Interviewer: The target is an Smr domain-containing protein from Alphaproteobacteria: MDVSQVFDLNGKGAVEALALVEAALQEQRRDEEVKLWFKFDPPQPGGGETLFQPVGRRLRDAIKHGHAVRAMPAQGGGWIVRLAAKVR

The starting antibody Fv, numbered sequentially along each chain, is: VH: EVKLDETGGGLVQPGRPMKLSCVASGFNIRDFAINWVRQSPEKGLEWVAQIIFFGDSSETYYSDSVKGRFTISRDDSKSSVYLQMNNLRVEDMGIYYCTGFQNFLDYWGQGTSVTVSS VL: DVVMTQTPLSLPVSLGDQASISCRSSQSLLSSLGFNNLRWYLQKPGQSPKVLIYKASNRASGVPDRFSGSGSGTDFTLKISRVEAEDLGVYFCSQDLDDSETFGGGTKLEIK

Co-folded model of the target and the binder:
Amino acid sequence: MDVSQVFDLNGKGAVEALALVEAALQEQRRDEEVKLWFKFDPPQPGGGETLFQPVGRRLRDAIKHGHAVRAMPAQGGGWIVRLAAKVR
Amino acid sequence: EVKLDETGGGLVQPGRPMKLSCVASGFNIRDFAINWVRQSPEKGLEWVAQIIFFGDSSETYYSDSVKGRFTISRDDSKSSVYLQMNNLRVEDMGIYYCTGFQNFLDYWGQGTSVTVSS
Amino acid sequence: DVVMTQTPLSLPVSLGDQASISCRSSQSLLSSLGFNNLRWYLQKPGQSPKVLIYKASNRASGVPDRFSGSGSGTDFTLKISRVEAEDLGVYFCSQDLDDSETFGGGTKLEIK
């Protein structure tokens, strides 16, 4: 399965980034699973706060509620999420 | 410096349990997909289990060959991941590596040897 | 599962030779973003595997430029332009598409 869309979150604060994540999760119409890439630089050892944990927590919530099948750290930074098919 | 250190391997009879430990240093394990990968002469390198951290919660995944027998878990206060292996079989024998994966970075421990002998 | 097939299983060389190792996947590893989900590892004697190449052609940090990866889709090659003693060991390819990594069977690079 290939990435259908990339959302570059670099340069955004956590509030704005999570709003974009939420919008992406809500807007995807699909009759099959889709894969999204929420792209941002990975945490650095000794670095400051990042988007990794806040975005990860939102994606875990999507898994818990059946909206996502799986999420994992992305090659290229950030998260890859596989969204469940949405039946009309 | 990023480091993963596996312990807990040894000799075990078929049907018996064993618990492996992986201690991480130099990075926050919550930021990585943590895996167990095993290596044997017969099967080569073989993914076994994965834990992905989502803050205080996690999701776990297992290969079909170990599902129902192995359990991956964590202890954040010790920066550790564990592999509880129940009902070990001869085909589970090998060197078990703890690995950390993020952003094309792939860290491997030195491995701990598991010998299953009837 | 994606099956990874490596050839040859053993590659005897003299120091200074060029070496070439092939990896084939049972399905395409090319993403729509234009990169291939393929890695190369080197396992030196007595050590764990270490990544050499990611995205089929990108050298990991600290990897000498005598290592090069090429290929796309299902057919991939690792080349070593001049083999040095430190390059000896077993080379693995792997795919990292989605859920779990699968590995090739390995190629042992050894002295003639």

Designer: Every structure and outcome here is a computed prediction, not an assay result.

Interviewer: Do heavy F54->Y, heavy S58->E and light S32->R reduce affinity?

Designer: Yes, predicted affinity falls. Heavy F54, in CDR-H2, sits against target G56, R60, A71 and W79, while light S32 hydrogen-bonds to target D2 and V3. This candidate has no reliable pose, so the cause is unclear.

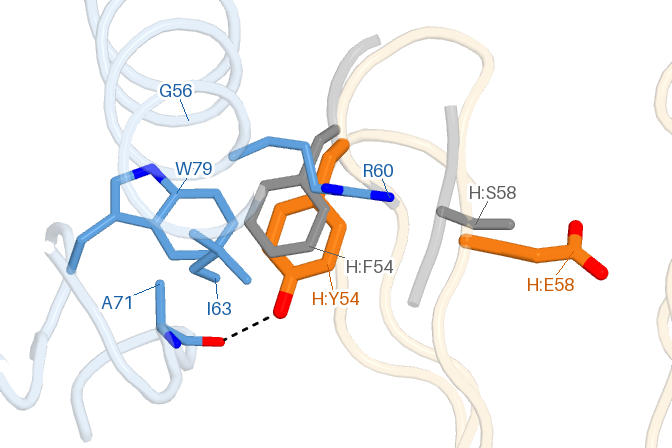
Heavy F54->Y and S58->E near target G56, R60, A71 and W79, with old side chains gray, new ones orange and target residues blue. These views use one predicted model apiece and draw its polar contacts as dashes; the discussion ignores those that don't recur across predictions.

Interviewer: Do heavy I52->Y and F104->H make the association less stable?

Designer: Yes, much less stable in the model, with no dependable pose. Heavy I52 rests on target M72, P73 and W79, a nonpolar patch that tyrosine might crowd. Heavy F104, in CDR-H3, covers target Q75 and G76.

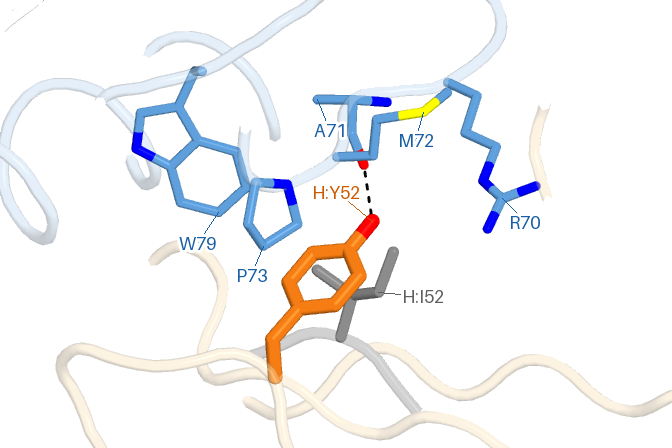
Heavy I52->Y beside target M72, P73 and W79.

Interviewer: Would heavy F53->S, F54->E and E59->Y disrupt binding?

Designer: Yes, predicted binding is badly disrupted and the pose is uncertain. The mutations remove aromatic rings near target W79 and the acid that pairs with target R60.

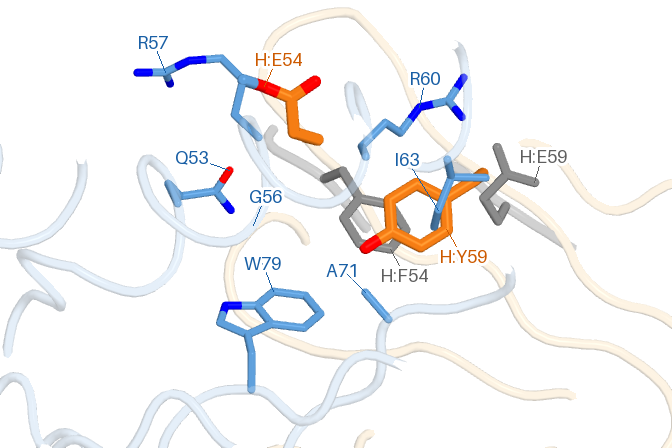
Heavy F54->E and E59->Y near target R60, I63 and W79.

Interviewer: Compared with the current lead, do heavy F104->I, light D96->N and light D98->M improve binding?

Designer: No, modelled binding declines sharply. Light D96, in CDR-L3, hydrogen-bonds to target Q75, which heavy F104 also touches. Both partners change, but without a trustworthy pose neither can be singled out.

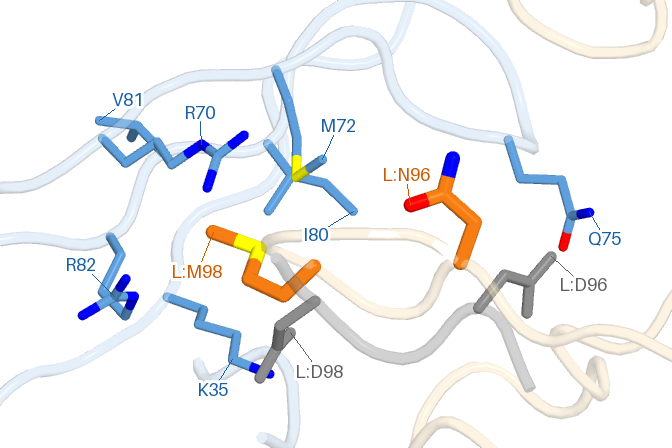
Light D98->M and D96->N near target K35, Q75 and R82.

Interviewer: With heavy F104->E and light D98->E, is the candidate expected to keep, gain or lose binding?

Designer: It is likely to lose a great deal, and its placement is unresolved. Light D98 only grazes target M1 and the mutation keeps its charge, so I suspect the lost ring over target Q75 and G76.

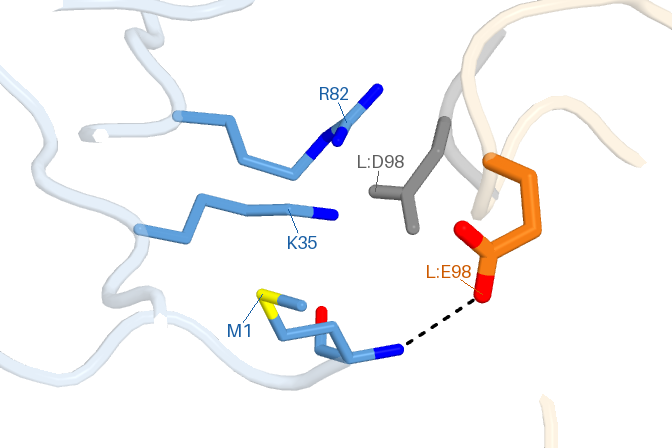
Light D98->E near target M1, K35 and R82.

Interviewer: Do heavy F104->Y and light S32->D reduce affinity?

Designer: Yes, computed affinity drops steeply, with no settled pose. Tyrosine keeps the ring, but aspartate puts negative charge where serine hydrogen-bonds to target D2. Repulsion is plausible.

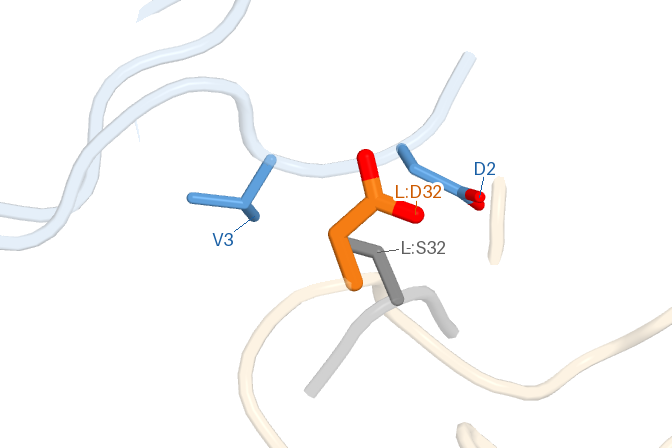
Light S32->D beside target D2 and V3.

Interviewer: Do heavy G26->L, heavy G55->S and light D98->E destabilize the association?

Designer: Yes, the model makes it far less stable and cannot place it securely. The original residues only brush target P45, R57 and M1, so contacts explain little. The glycines may permit backbone shapes the loops need.

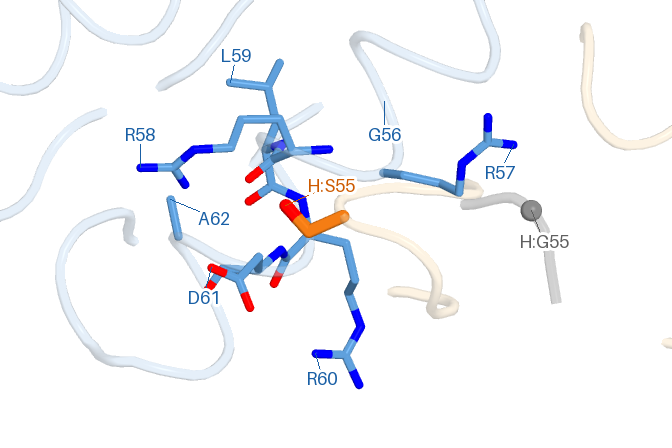
Heavy G55->S, laid onto the earlier design's pose, near target G56, R57 and R60.

Interviewer: Would heavy D31->W and light S32->M disrupt binding?

Designer: No, they enhance predicted binding, and this becomes the current lead. In CDR-H1, tryptophan keeps aspartate's contacts with target P43 and F52 and adds Q44 and P45; broad rings generally stack well on prolines. In CDR-L1, methionine keeps the backbone hydrogen bond to target D2 and trades the other hydrogen bonds for packing against V3 and S4. Together they seem to outweigh heavy N103 losing its hydrogen bonds to target G76 and G77.

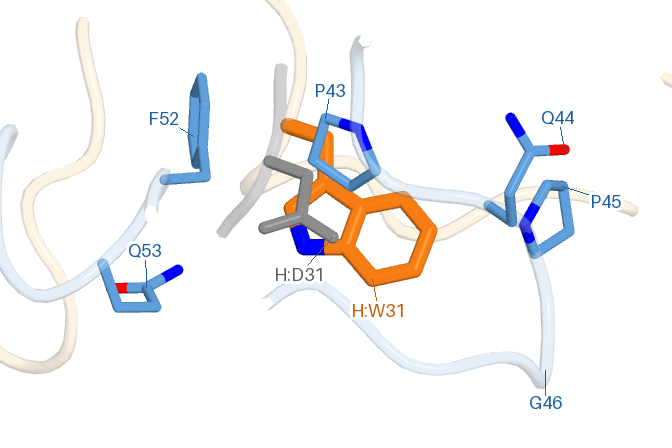
Heavy D31->W beside target P43, Q44, P45 and F52.

Interviewer: Do heavy F54->L and Q102->V improve on the current lead?

Designer: No, modelled binding declines greatly. Leucine still meets target G56, R60 and W79 but misses A71, suggesting it fills the site less well. Valine gives up glutamine's packing on target P42. A new contact between light F35 and target W37 does not compensate.

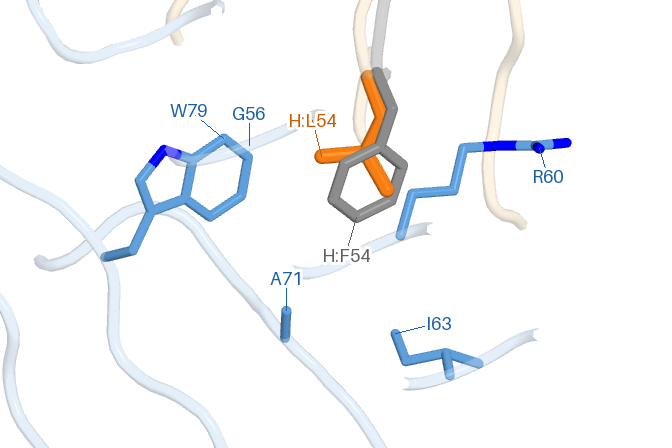
Heavy F54->L among target G56, R60, A71 and W79.

Interviewer: Should heavy F32->E, Q50->L and G55->P keep, gain or lose binding?

Designer: A large loss is expected, and no convincing pose emerges. Leucine cannot make heavy Q50's hydrogen bond to target R70, and proline may strain CDR-H2.

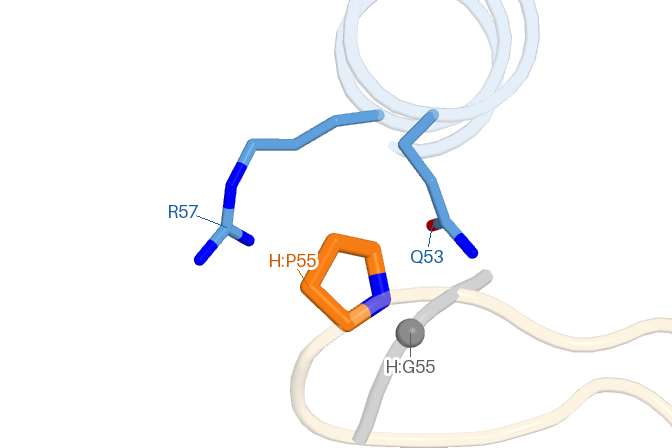
Heavy G55->P near target Q53 and R57.

Interviewer: Do heavy F53->I and light L33->Y reduce affinity?

Designer: Yes, predicted affinity is far lower and the pose is doubtful. Light L33 nestles against target V6 and W37, where tyrosine may be too bulky. Heavy F53 hardly reaches target W79 but could support its own loop.

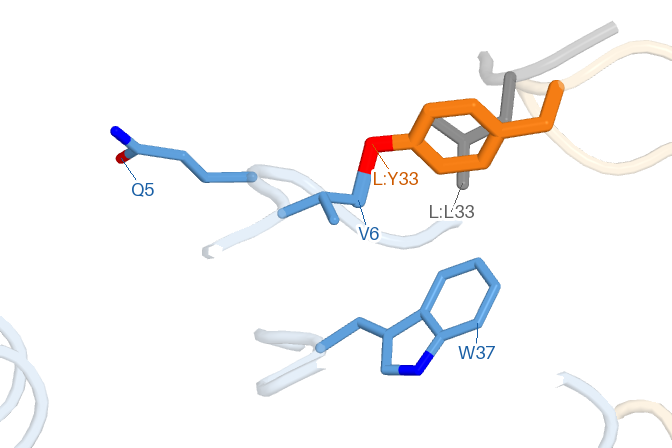
Light L33->Y beside target Q5, V6 and W37.

Interviewer: Do heavy S57->E, F101->Y and F104->Y make the association less stable?

Designer: No, it is predicted to be more stable, and this is now the current lead. Where serine only skims target R60, glutamate forms salt bridges with R60 and K64, suiting that positively charged helix. Heavy Y101 sits more closely against target Q75. Heavy Y104 still covers target Q75 and G76, although its backbone hydrogen bonds to Q75 drop out here. The shares of credit are unknown, but tyrosine at heavy 104 looks tolerable, which points to light S32->D in the earlier loss.

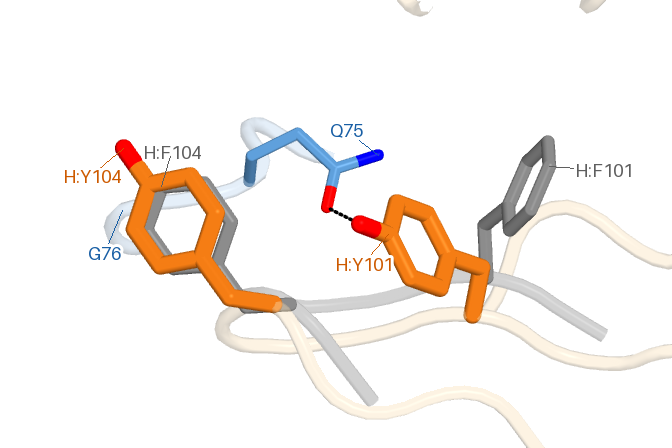
Heavy F104->Y and F101->Y beside target Q75 and G76.

Interviewer: Would heavy Q50->D and Q102->M disrupt binding?

Designer: Yes, predicted binding weakens, even though aspartate turns the hydrogen bond to target R70 into a salt bridge. Methionine makes no lasting contact, heavy N103 loses its backbone bond to target Q75, and heavy W31 shifts from target P43 and Q44 toward Q53, G56 and R57. That rearrangement may cost more than the charge pair gains.

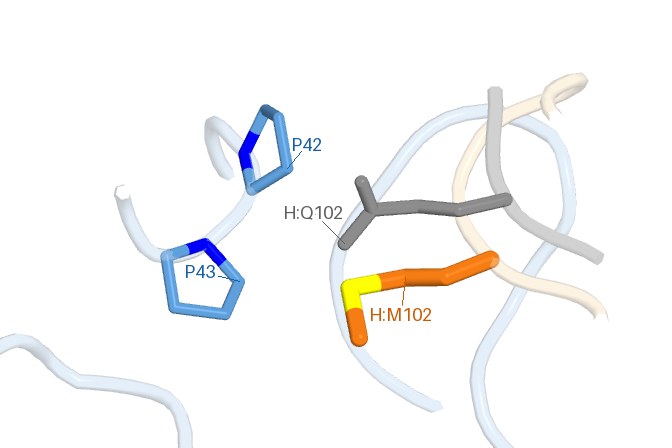
Heavy Q102->M near target P42 and P43.

Interviewer: Do heavy F54->I and E59->R bind better than the current lead?

Designer: No, far worse in the model. Isoleucine picks up target L59 but, like leucine, misses A71. Arginine brings positive charge toward target R60, and both heavy 59 and heavy E57 lose their salt bridges to it.

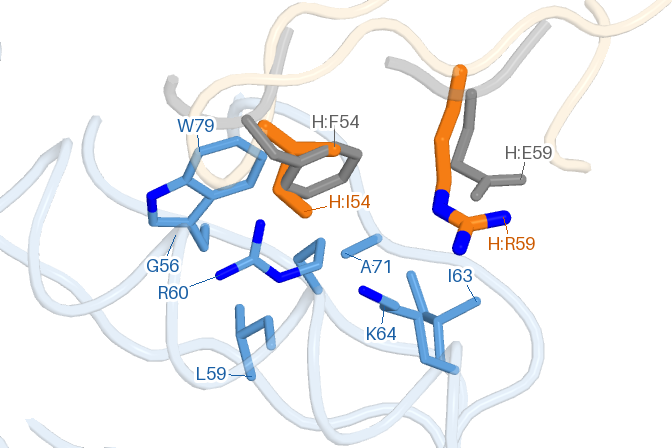
Heavy F54->I and E59->R near target L59, R60, A71 and W79.

Interviewer: With heavy F54->Y and light L30->F, is binding kept, gained or lost?

Designer: Much is likely to be lost. Tyrosine hydrogen-bonds to the backbone of target A71 but leaves G56. Heavy E57 loses its bridge to target K64, and heavy E59 its contact with I63. Light 30 only grazes target D2 either way, so the hydroxyl may be displacing CDR-H2.

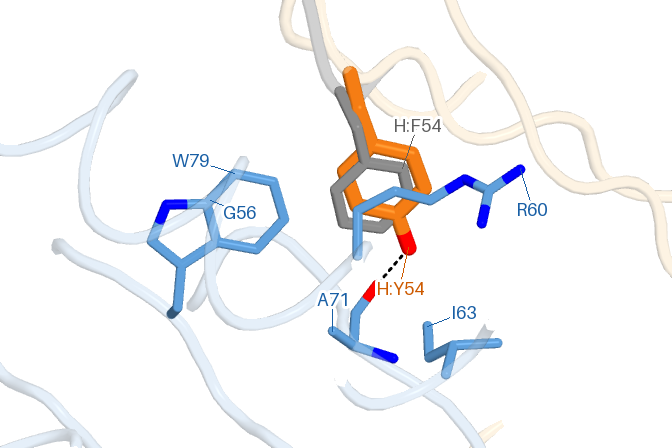
Heavy F54->Y among target G56, R60, A71 and W79.

Interviewer: Do heavy R30->K and light S100->H reduce affinity?

Designer: No, they raise predicted affinity and are kept. Heavy 30 just brushes target F52 before and after, and light 100 has no persistent target contact, so the contacts do not explain the gain.

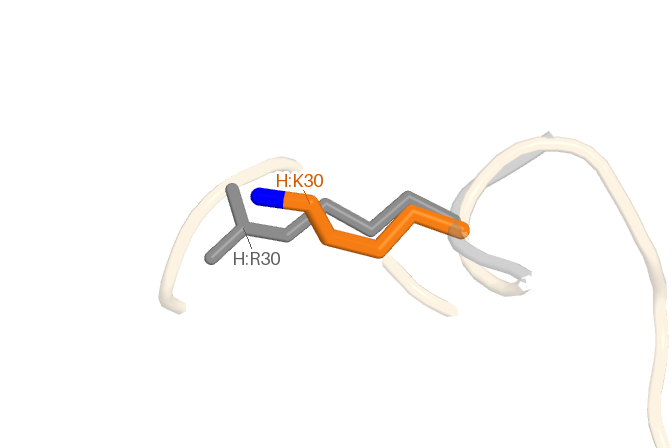
Heavy R30->K, with no target residue close enough to be drawn.

Interviewer: Which design is best overall?

Designer: That last candidate, which is predicted to bind far better than the start and has a confidently modelled interface. It carries heavy K30, W31, E57, Y101 and Y104, with light M32 and H100: VH: EVKLDETGGGLVQPGRPMKLSCVASGFNIKWFAINWVRQSPEKGLEWVAQIIFFGDESETYYSDSVKGRFTISRDDSKSSVYLQMNNLRVEDMGIYYCTGYQNYLDYWGQGTSVTVSS VL: DVVMTQTPLSLPVSLGDQASISCRSSQSLLSMLGFNNLRWYLQKPGQSPKVLIYKASNRASGVPDRFSGSGSGTDFTLKISRVEAEDLGVYFCSQDLDDHETFGGGTKLEIK

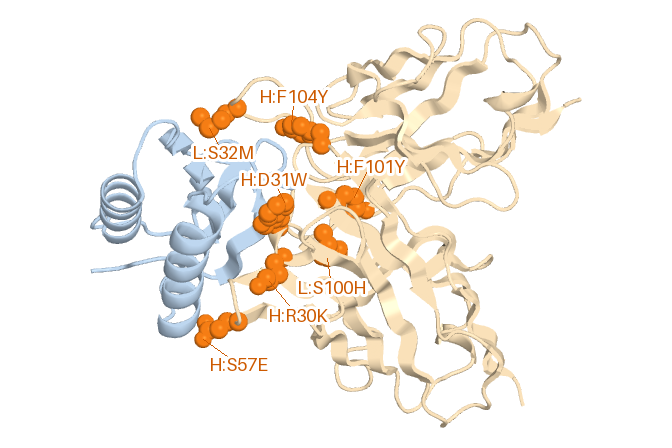
The final complex, with the target pale blue, the binder pale orange and side chains that differ from the start as orange spheres.

Interviewer: What does this target want from a binder?

Designer: The predictions favor nonpolar packing flanked by acids, though mutations always come in groups, so individual roles are inferred. Heavy I52 and F54 cover the patch around target W79, and heavy W31 spreads across target P43 to P45. Aromatic rings at heavy 101 and 104 meet target Q75, which also hydrogen-bonds to the CDR-H3 backbone. Light M32 and L33 provide aliphatic packing against the target's N-terminal stretch and W37.

The basic residues favor acidic partners: heavy E57 and E59 for target R60, with E57 also reaching K64, light D98 for target K35, and light D99 for target R70 and R82. Heavy Q50 offers target R70 a neutral hydrogen bond.

The predictions argue against replacing heavy F54, even with tyrosine, or changing heavy Q50, G55 or Q102. They also disfavor tyrosine at heavy 52 or light 33, losing the acid at heavy 59, either charge at light 32, and anything tried at heavy 104 other than phenylalanine or tyrosine.